The target was a polymerase beta nucleotidyltransferase domain-containing protein from the Patescibacteria group.

Target sequence: MKTNPLSKYQDKISELAQKHHISYLALFGSHARGEAKQDSDIDLLVDFKRTPDLIELYDAEQDYARLLKKDLDFVTVGGLNKYIKPYILPDLITLYGTRPTSIS

The binder was a nanobody (VHH), which started from this sequence: EVQLVESGGGQVETGGSLRLSCQASGSTLRIYMSAWFRQRPGKEREFVATIFSASGYTTYGSSVKGRFTISRDNAKSTVYLQMNSLKPEDTAVYYCYATVYLDDSWGQGTQVTVSS

Here is the predicted structure of the unmutated complex.
């Protein structure tokens, strides 16, 4: 059974995704693998409906960090190197939206 | 805007160890992920190890897992690759890699040669 460890935040996750024009948000890393400890920071993979500038990206990151009360790795789909994808993609847990074809 | 400089390469005998360093400079704020790749003679560039900046999450290529360890010193903006139990097939140019939001950067590479 695939467990979403952030399910209690789902309404706010969706609200922020709409606010920031996010098309896809997913969890990876220790939280997605069920290996996170109490103080583990959070790894998020994000895609936007259009390419954000640095300020837009920072604002989105800060809103999610504030919501989740954790530091984040806020990695864009476009910033994910093709050689690293096979080590990240199998563990993705979708939090919002539709997984883009570039990483299907 | 981010520049990566590798060091620590050289020659070593089979079974030996080396520690590679990669120092980041320039706009190093917001490095999300750092990694090591290598290119063996006549082969395509291949993944070695990665470490994510906030979580410290690491992954390793299957050929190096258990022998290589990636680590980071945030105060020095430096990423390390500890390479133990080296084999001749580890001979390659090793490249440092980092991502900064929407961009990525590669180092120039450092040669590691493992003799029989």
């Amino acid at each position: 059974m695939k467990t979403n460890p952030l399910s209690k935040y789902q309404d706010k996750i969706s609200e922020l995704a709409q606010k920031h024009h996010i098309s896809y948000l997913a969890l990876f890393g220790s939280h997605a693998r069920g290996e996170a400890k109490q103080d583990s920071d959070i790894d998020l993979l994000v895609d936007f409906k259009r390419t954000p500038d640095l300020i837009e990206l920072y604002d989105a990151e800060q809103d999610y960090a504030r919501l989740l009360k954790k530091d984040l790795d806020f990695v864009t789909v476009g910033g994910l190197n093709k050689y690293i994808k096979p080590y990240i993609l199998p563990d993705l847990i979708t939090l919002y939206g539709t997984r883009p074809t570039s990483i299907s | 805007e981010v520049q990566l400089v590798e060091s620590g390469g050289g020659q070593v005998e089979t079974g030996g160890s080396l520690r590679l360093s990669c120092q980041a400079s320039g706009s190093t704020l917001r490095i999300y992920m750092s990694a090591w790749f290598r290119q063996r003679p006549g082969k395509e560039r291949e993944f070695v190890a990665t470490i994510f900046s906030a979580s410290g999450y690491t992954t390793y290529g299957s050929s190096v897992k258990g022998r290589f360890t990636i680590s980071r010193d945030n105060a020095k903006s430096t990423v390390y690759l500890q390479m133990n139990s080296l084999k001749p097939e580890d001979t390659a140019v090793y490249y440092c890699y980092a991502t900064v939001y929407l961009d990525d950067s590669w180092g120039q590479g450092t040669q590691v040669t493992v003799s029989s």

The site on the target centred on a strand running from Leu72 to Thr76, where Asp73 formed an acidic patch with nearby Asp41 and Asp43. One flank was a helix bearing Leu54, Leu57 and Glu61, and the other was a largely hydrophobic surface made of Tyr83, Ile84, Tyr87 and Ile88. Residues are numbered sequentially along each chain, with no antibody numbering scheme. All structures and binding effects described here were computed, and none was measured. Each trial applied an edit to the template, meaning the best design up to that point.

Trial 1 made the edit F52W in the binder's CDR2, and predicted affinity was lower. Phe52 had nestled against the target's Phe28, Asp73, Val75 and Ile88. With tryptophan there, the complex could not be modelled reliably, so the new contacts were unknown. The larger double ring may have been too bulky for this mostly hydrophobic pocket.

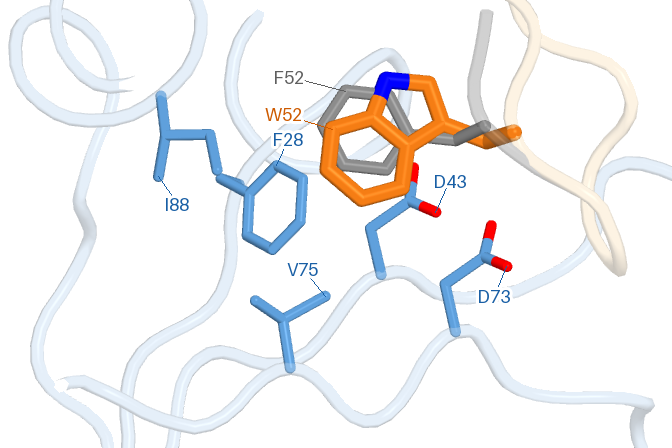
F52W, with the old side chain in gray, the new one in orange, and target residues Phe28, Asp73, Val75 and Ile88 in blue. Throughout, dashed lines are the polar contacts of just the one model drawn; the text goes by what most predictions agree on, which may be fewer bonds.

In trial 2, S55G in CDR2 was predicted to be damaging. Ser55 had rested against the target's Asp41 and hydrogen-bonded to Asp43 and Asp73, with a backbone hydrogen bond to Asp73 as well. The glycine variant gave no dependable binding geometry. Glycine lacks a hydroxyl to offer these carboxylates and makes a loop more flexible, either of which could account for the loss.

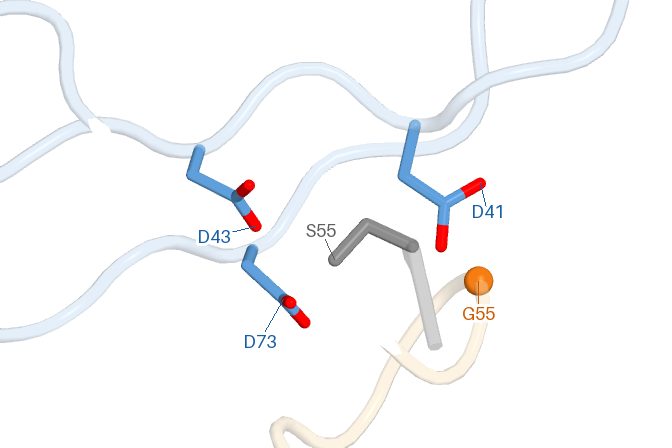
S55G beside the target's Asp41, Asp43 and Asp73.

The CDR3 edit L102M, in trial 3, was predicted to be tolerated. Leu102 had touched the target's Leu57 and Thr76, and methionine kept those contacts while reaching Thr51 and Pro52. The wider reach brought no evident benefit, perhaps because holding a flexible side chain still has a cost. The starting design remained the template.

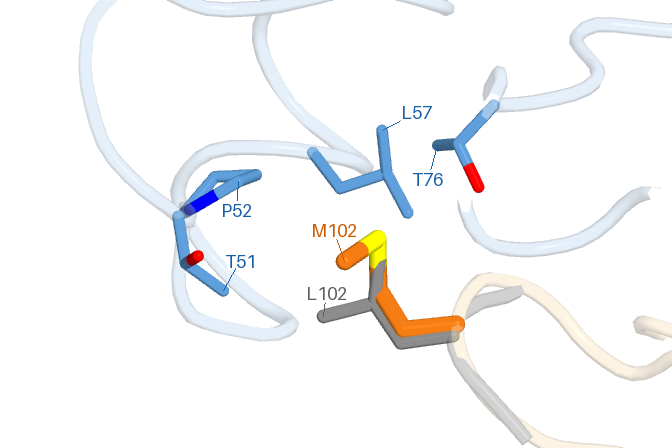
L102M with the target's Thr51, Pro52, Leu57 and Thr76.

Trial 4 introduced S55T, which lowered predicted affinity. Threonine retains the hydroxyl through which serine had engaged the target's Asp43 and Asp73, yet this variant could not be placed on the target with confidence. Its added methyl may have crowded the site or turned the hydroxyl away. Together with the glycine result, this suggested that the position needed both a hydrogen-bond donor and a small size.

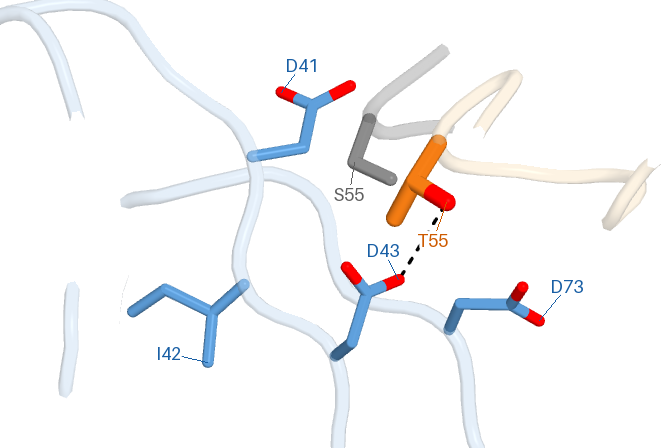
S55T near the target's Asp41, Ile42, Asp43 and Asp73.

With R30H in CDR1, trial 5 left predicted affinity about the same. Arg30 had formed a salt bridge with the target's Glu61, whereas histidine lay against Tyr58. The ring contact may have compensated for the lost charge pair, or the salt bridge may have been worth little, as is common near solvent. The template kept arginine.

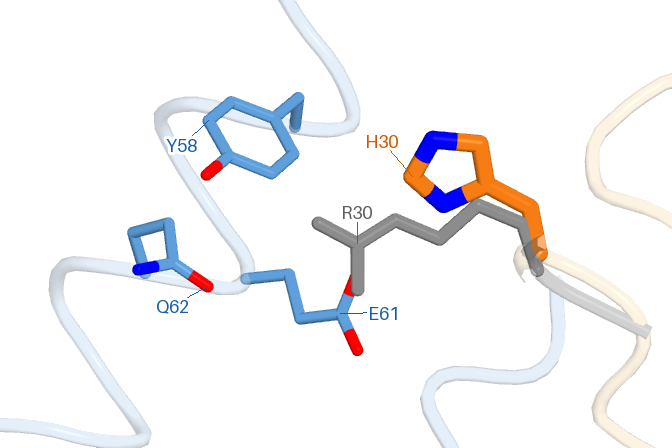
R30H with the target's Tyr58, Glu61 and Gln62.

Trial 6 tested Y32M, also in CDR1, and predicted affinity was higher. Tyr32 had hydrogen-bonded to the target's Glu61 and leaned on Phe74. Methionine gave up the hydrogen bond and settled along Asp73 and Phe74, while the binder's Leu102 gained a contact with the target's Gly78. A slender, nonpolar side chain plausibly fitted the strand better than a rigid ring did. Y32M entered the template.

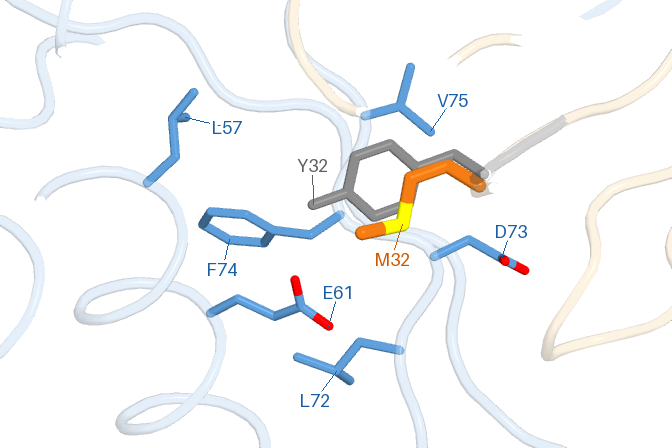
Y32M among the target's Glu61, Leu72, Asp73, Phe74 and Val75.

In trial 7, the CDR3 edit T99W was predicted to be severely damaging. Thr99 had only grazed the target's Gly79, whereas tryptophan met Val75, Thr76 and Gly79. The binder's Phe47 also gained a contact with the target's Tyr83, and its Tyr57 a hydrogen bond to Arg33. However, the binder's Arg30 lost the template's hydrogen bond to the Leu72 backbone and salt bridge to Asp73, and Met32 parted from Asp73. The bulky ring seemed to have levered CDR1 away from the central strand, at a cost the new contacts could not repay.

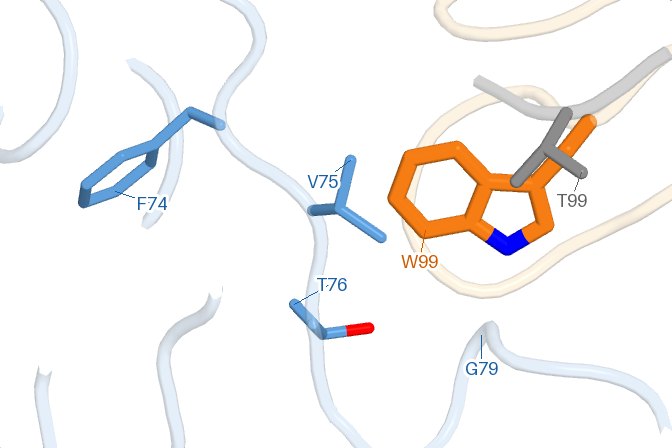
T99W beside the target's Phe74, Val75, Thr76 and Gly79.

Predicted affinity was much lower after trial 8, which made the CDR3 edit Y101R. Tyr101 had covered the target's Leu54 and Leu57 while hydrogen-bonding to Glu61. Arginine stayed against Leu57 and formed a salt bridge with Glu61, but left Leu54. The binder's Leu102 shifted from Thr76 and Gly78 to Leu54, and its Ala54 picked up the target's Asp41. A complementary charge was apparently a poor substitute for an aromatic ring on this partly hydrophobic helix.

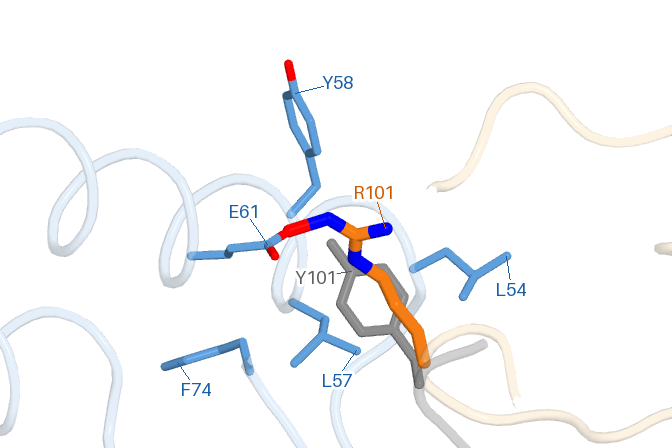
Y101R with the target's Leu54, Leu57, Tyr58 and Glu61.

Trial 9, M32K, was predicted to be damaging. Lysine exchanged methionine's contacts with the target's Asp73 and Phe74 for a salt bridge to Glu61. Meanwhile the binder's Arg30 lost its own bridge to Glu61 and its hydrogen bond to the Leu72 backbone, and its Leu29 lost touch with the target's Leu54. The lysine may have competed with Arg30 for the same carboxylate while sacrificing useful packing.

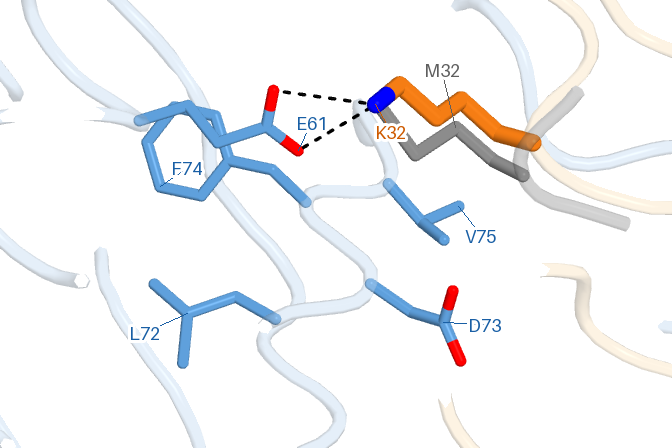
M32K near the target's Glu61, Leu72, Asp73 and Phe74.

In trial 10, L102F was predicted to be advantageous. Phenylalanine preserved leucine's contacts with the target's Leu57, Thr76 and Gly78 and added Pro52. Methionine had also reached Pro52 without benefit, although on an earlier template, so reach alone was an unlikely explanation. A flat, rigid ring, which often packs well against proline, probably filled the space more effectively. The template now carried Y32M and L102F.

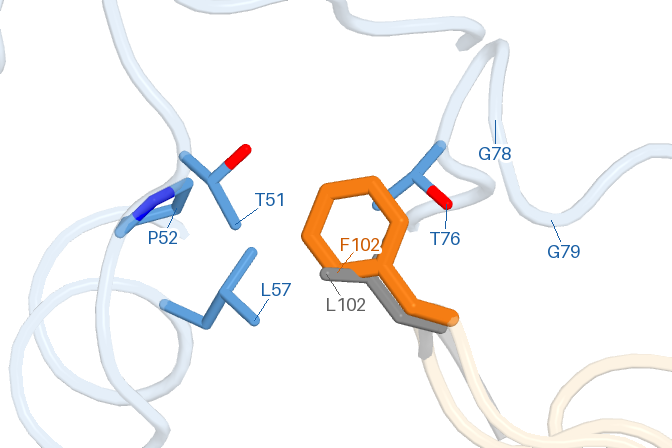
L102F among the target's Pro52, Leu57, Thr76 and Gly78.

The CDR2 edit A54T, in trial 11, sharply lowered predicted affinity. Ala54 had sat against the target's Asp71 and Leu72 and made a backbone hydrogen bond to Asp73. Threonine retained these, touched Asp41 and Asp73, and added hydrogen bonds to Asp73 and the Leu72 backbone. Elsewhere in the binder, Arg30 lost its bond to that same backbone, and both Met32 and Phe52 lost contact with Asp73. The branched residue appeared to have won its contacts by displacing its neighbours, which showed why an edit must be judged across the whole interface.

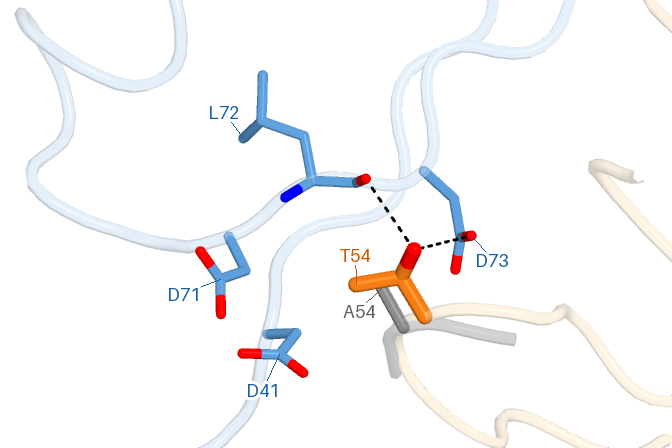
A54T with the target's Asp41, Asp71, Leu72 and Asp73.

Trial 12 made the edit T59I in CDR2 and gave higher predicted affinity. Both threonine and isoleucine lay against the target's Tyr87, and the only new contact was between the binder's framework residue Phe37 and the target's Asn81. The contacts therefore explained little, although isoleucine plausibly offered the tyrosine ring a larger nonpolar surface. T59I joined Y32M and L102F in the template.

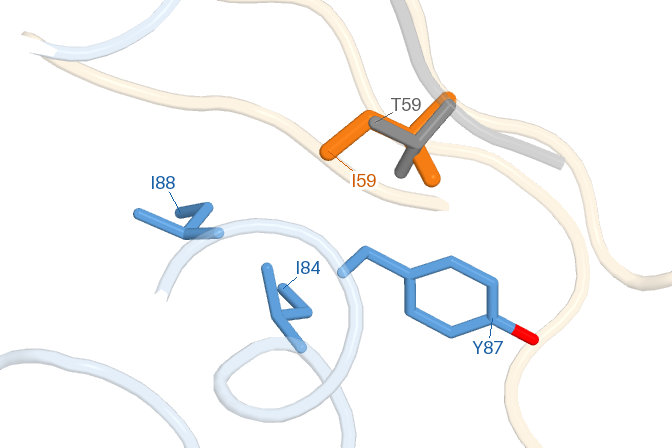
T59I beside the target's Ile84, Tyr87 and Ile88.

Trial 13 applied Y101R to this newer template, where it was again predicted to be severely damaging. Arginine touched both Leu54 and Leu57 of the target, but lost tyrosine's hydrogen bond to Glu61 and backbone hydrogen bond to Thr76, and formed no salt bridge. The binder's Leu29, Thr99 and Phe102 also separated from the target's Leu54, Gly79 and Gly78, respectively. Both arginine variants thus disturbed neighbouring contacts, suggesting that tyrosine helped to hold CDR3 in position.

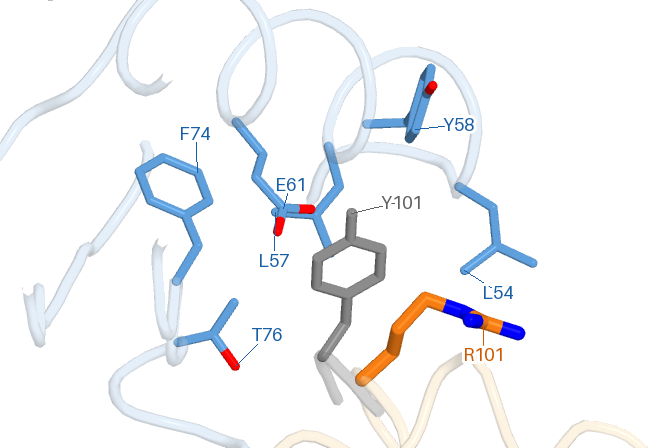
Y101R near the target's Leu54, Leu57, Glu61 and Thr76.

With M32W in trial 14, predicted affinity was far lower. Tryptophan contacted the target's Val75 and Gly79 in place of Asp73 and Phe74. The binder's Ala54 gained a contact with Asp73, but Arg30 lost its salt bridge there, and Phe37 and Thr99 came away from the target's Asn81 and Gly79. The large ring probably could not occupy methionine's place and intruded on the space beside Thr99.

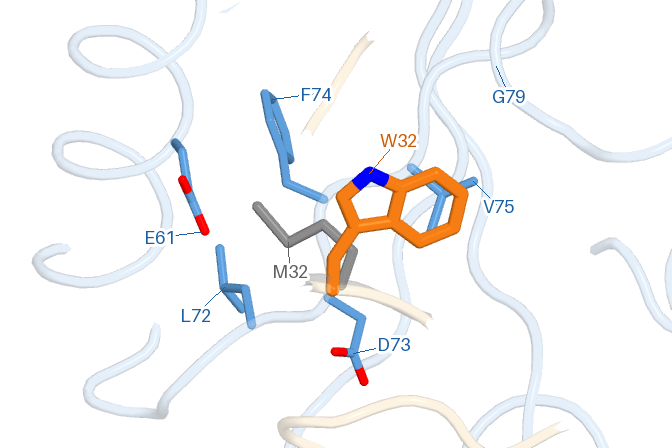
M32W among the target's Asp73, Phe74, Val75 and Gly79.

In trial 15, F52Y was predicted to be damaging. Tyrosine met the same target residues as phenylalanine, namely Phe28, Asp73, Val75 and Ile88, and only the contact between the binder's Thr99 and the target's Gly79 disappeared. That small difference did not clearly explain the result. One possibility was that the hydroxyl became buried in nonpolar surroundings without a hydrogen-bond partner.

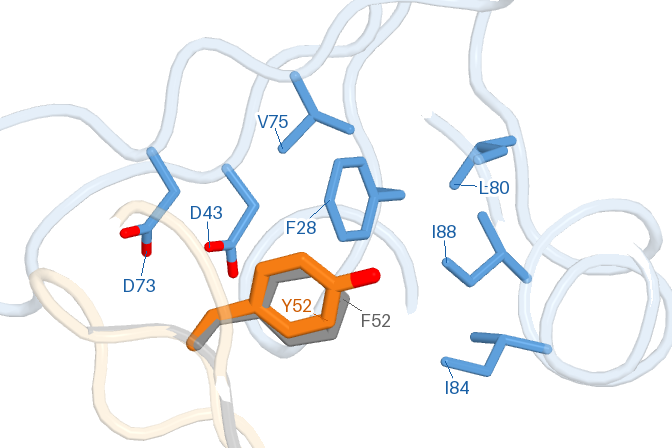
F52Y with the target's Phe28, Asp73, Val75 and Ile88.

Trial 16 introduced M33L in CDR1, and predicted affinity was essentially unchanged. Leucine touched the target's Ile84 as methionine had, suggesting that either medium-sized hydrophobic residue could serve. The binder's Thr99 again lost the target's Gly79, this time without penalty, so that contact probably mattered little by itself. The edit was not carried forward.

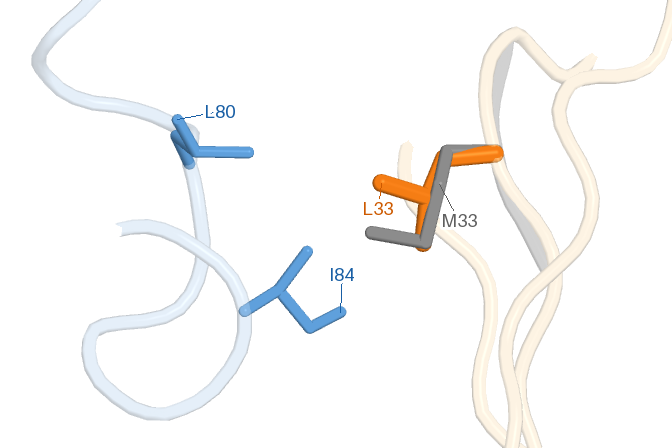
M33L beside the target's Leu80 and Ile84.

The best design overall combined Y32M, T59I and L102F. Its predicted affinity was far higher than that of the starting design, and its interface was modelled with confidence.

Final sequence: EVQLVESGGGQVETGGSLRLSCQASGSTLRIMMSAWFRQRPGKEREFVATIFSASGYTIYGSSVKGRFTISRDNAKSTVYLQMNSLKPEDTAVYYCYATVYFDDSWGQGTQVTVSS

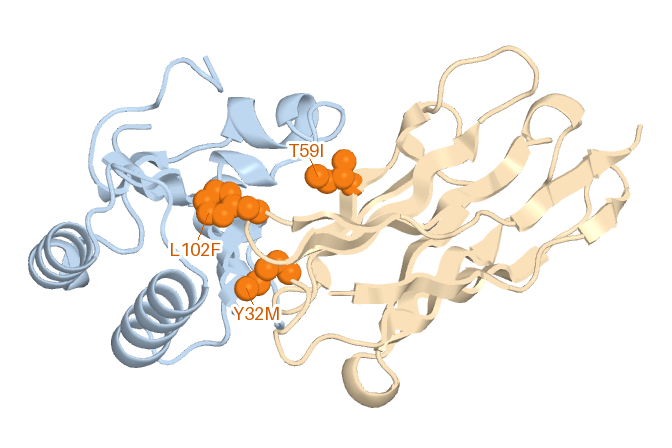
The whole final complex, with the target in pale blue, the binder in pale orange, and the side chains that differ from the start as orange spheres.

Taken together, the predictions favored a binder that gripped the target's central strand through a closely fitted CDR2. This meant phenylalanine at position 52 for the hydrophobic pocket, a small alanine at 54 against the strand, and serine at 55 for the target's Asp43 and Asp73. In CDR3, Tyr101 suited a helix that presented both leucines and a glutamate. Around these anchors, the predicted gains came from nonpolar side chains of suitable shape: flexible methionine at 32, isoleucine at 59 against the target's Tyr87, and phenylalanine at 102 against its Pro52 and Leu57. Binder positions 30 and 33 each accepted the one alternative tried.

The predictions disfavored tryptophan at 32, 52 or 99, tyrosine at 52, threonine at 54 or 55, and glycine at 55. They also disfavored a positive charge at 32 or 101, despite the nearby Glu61 on the target. Above all, they argued against extra contacts that came at the expense of the binder's existing hold on the target's Leu72 and Asp73.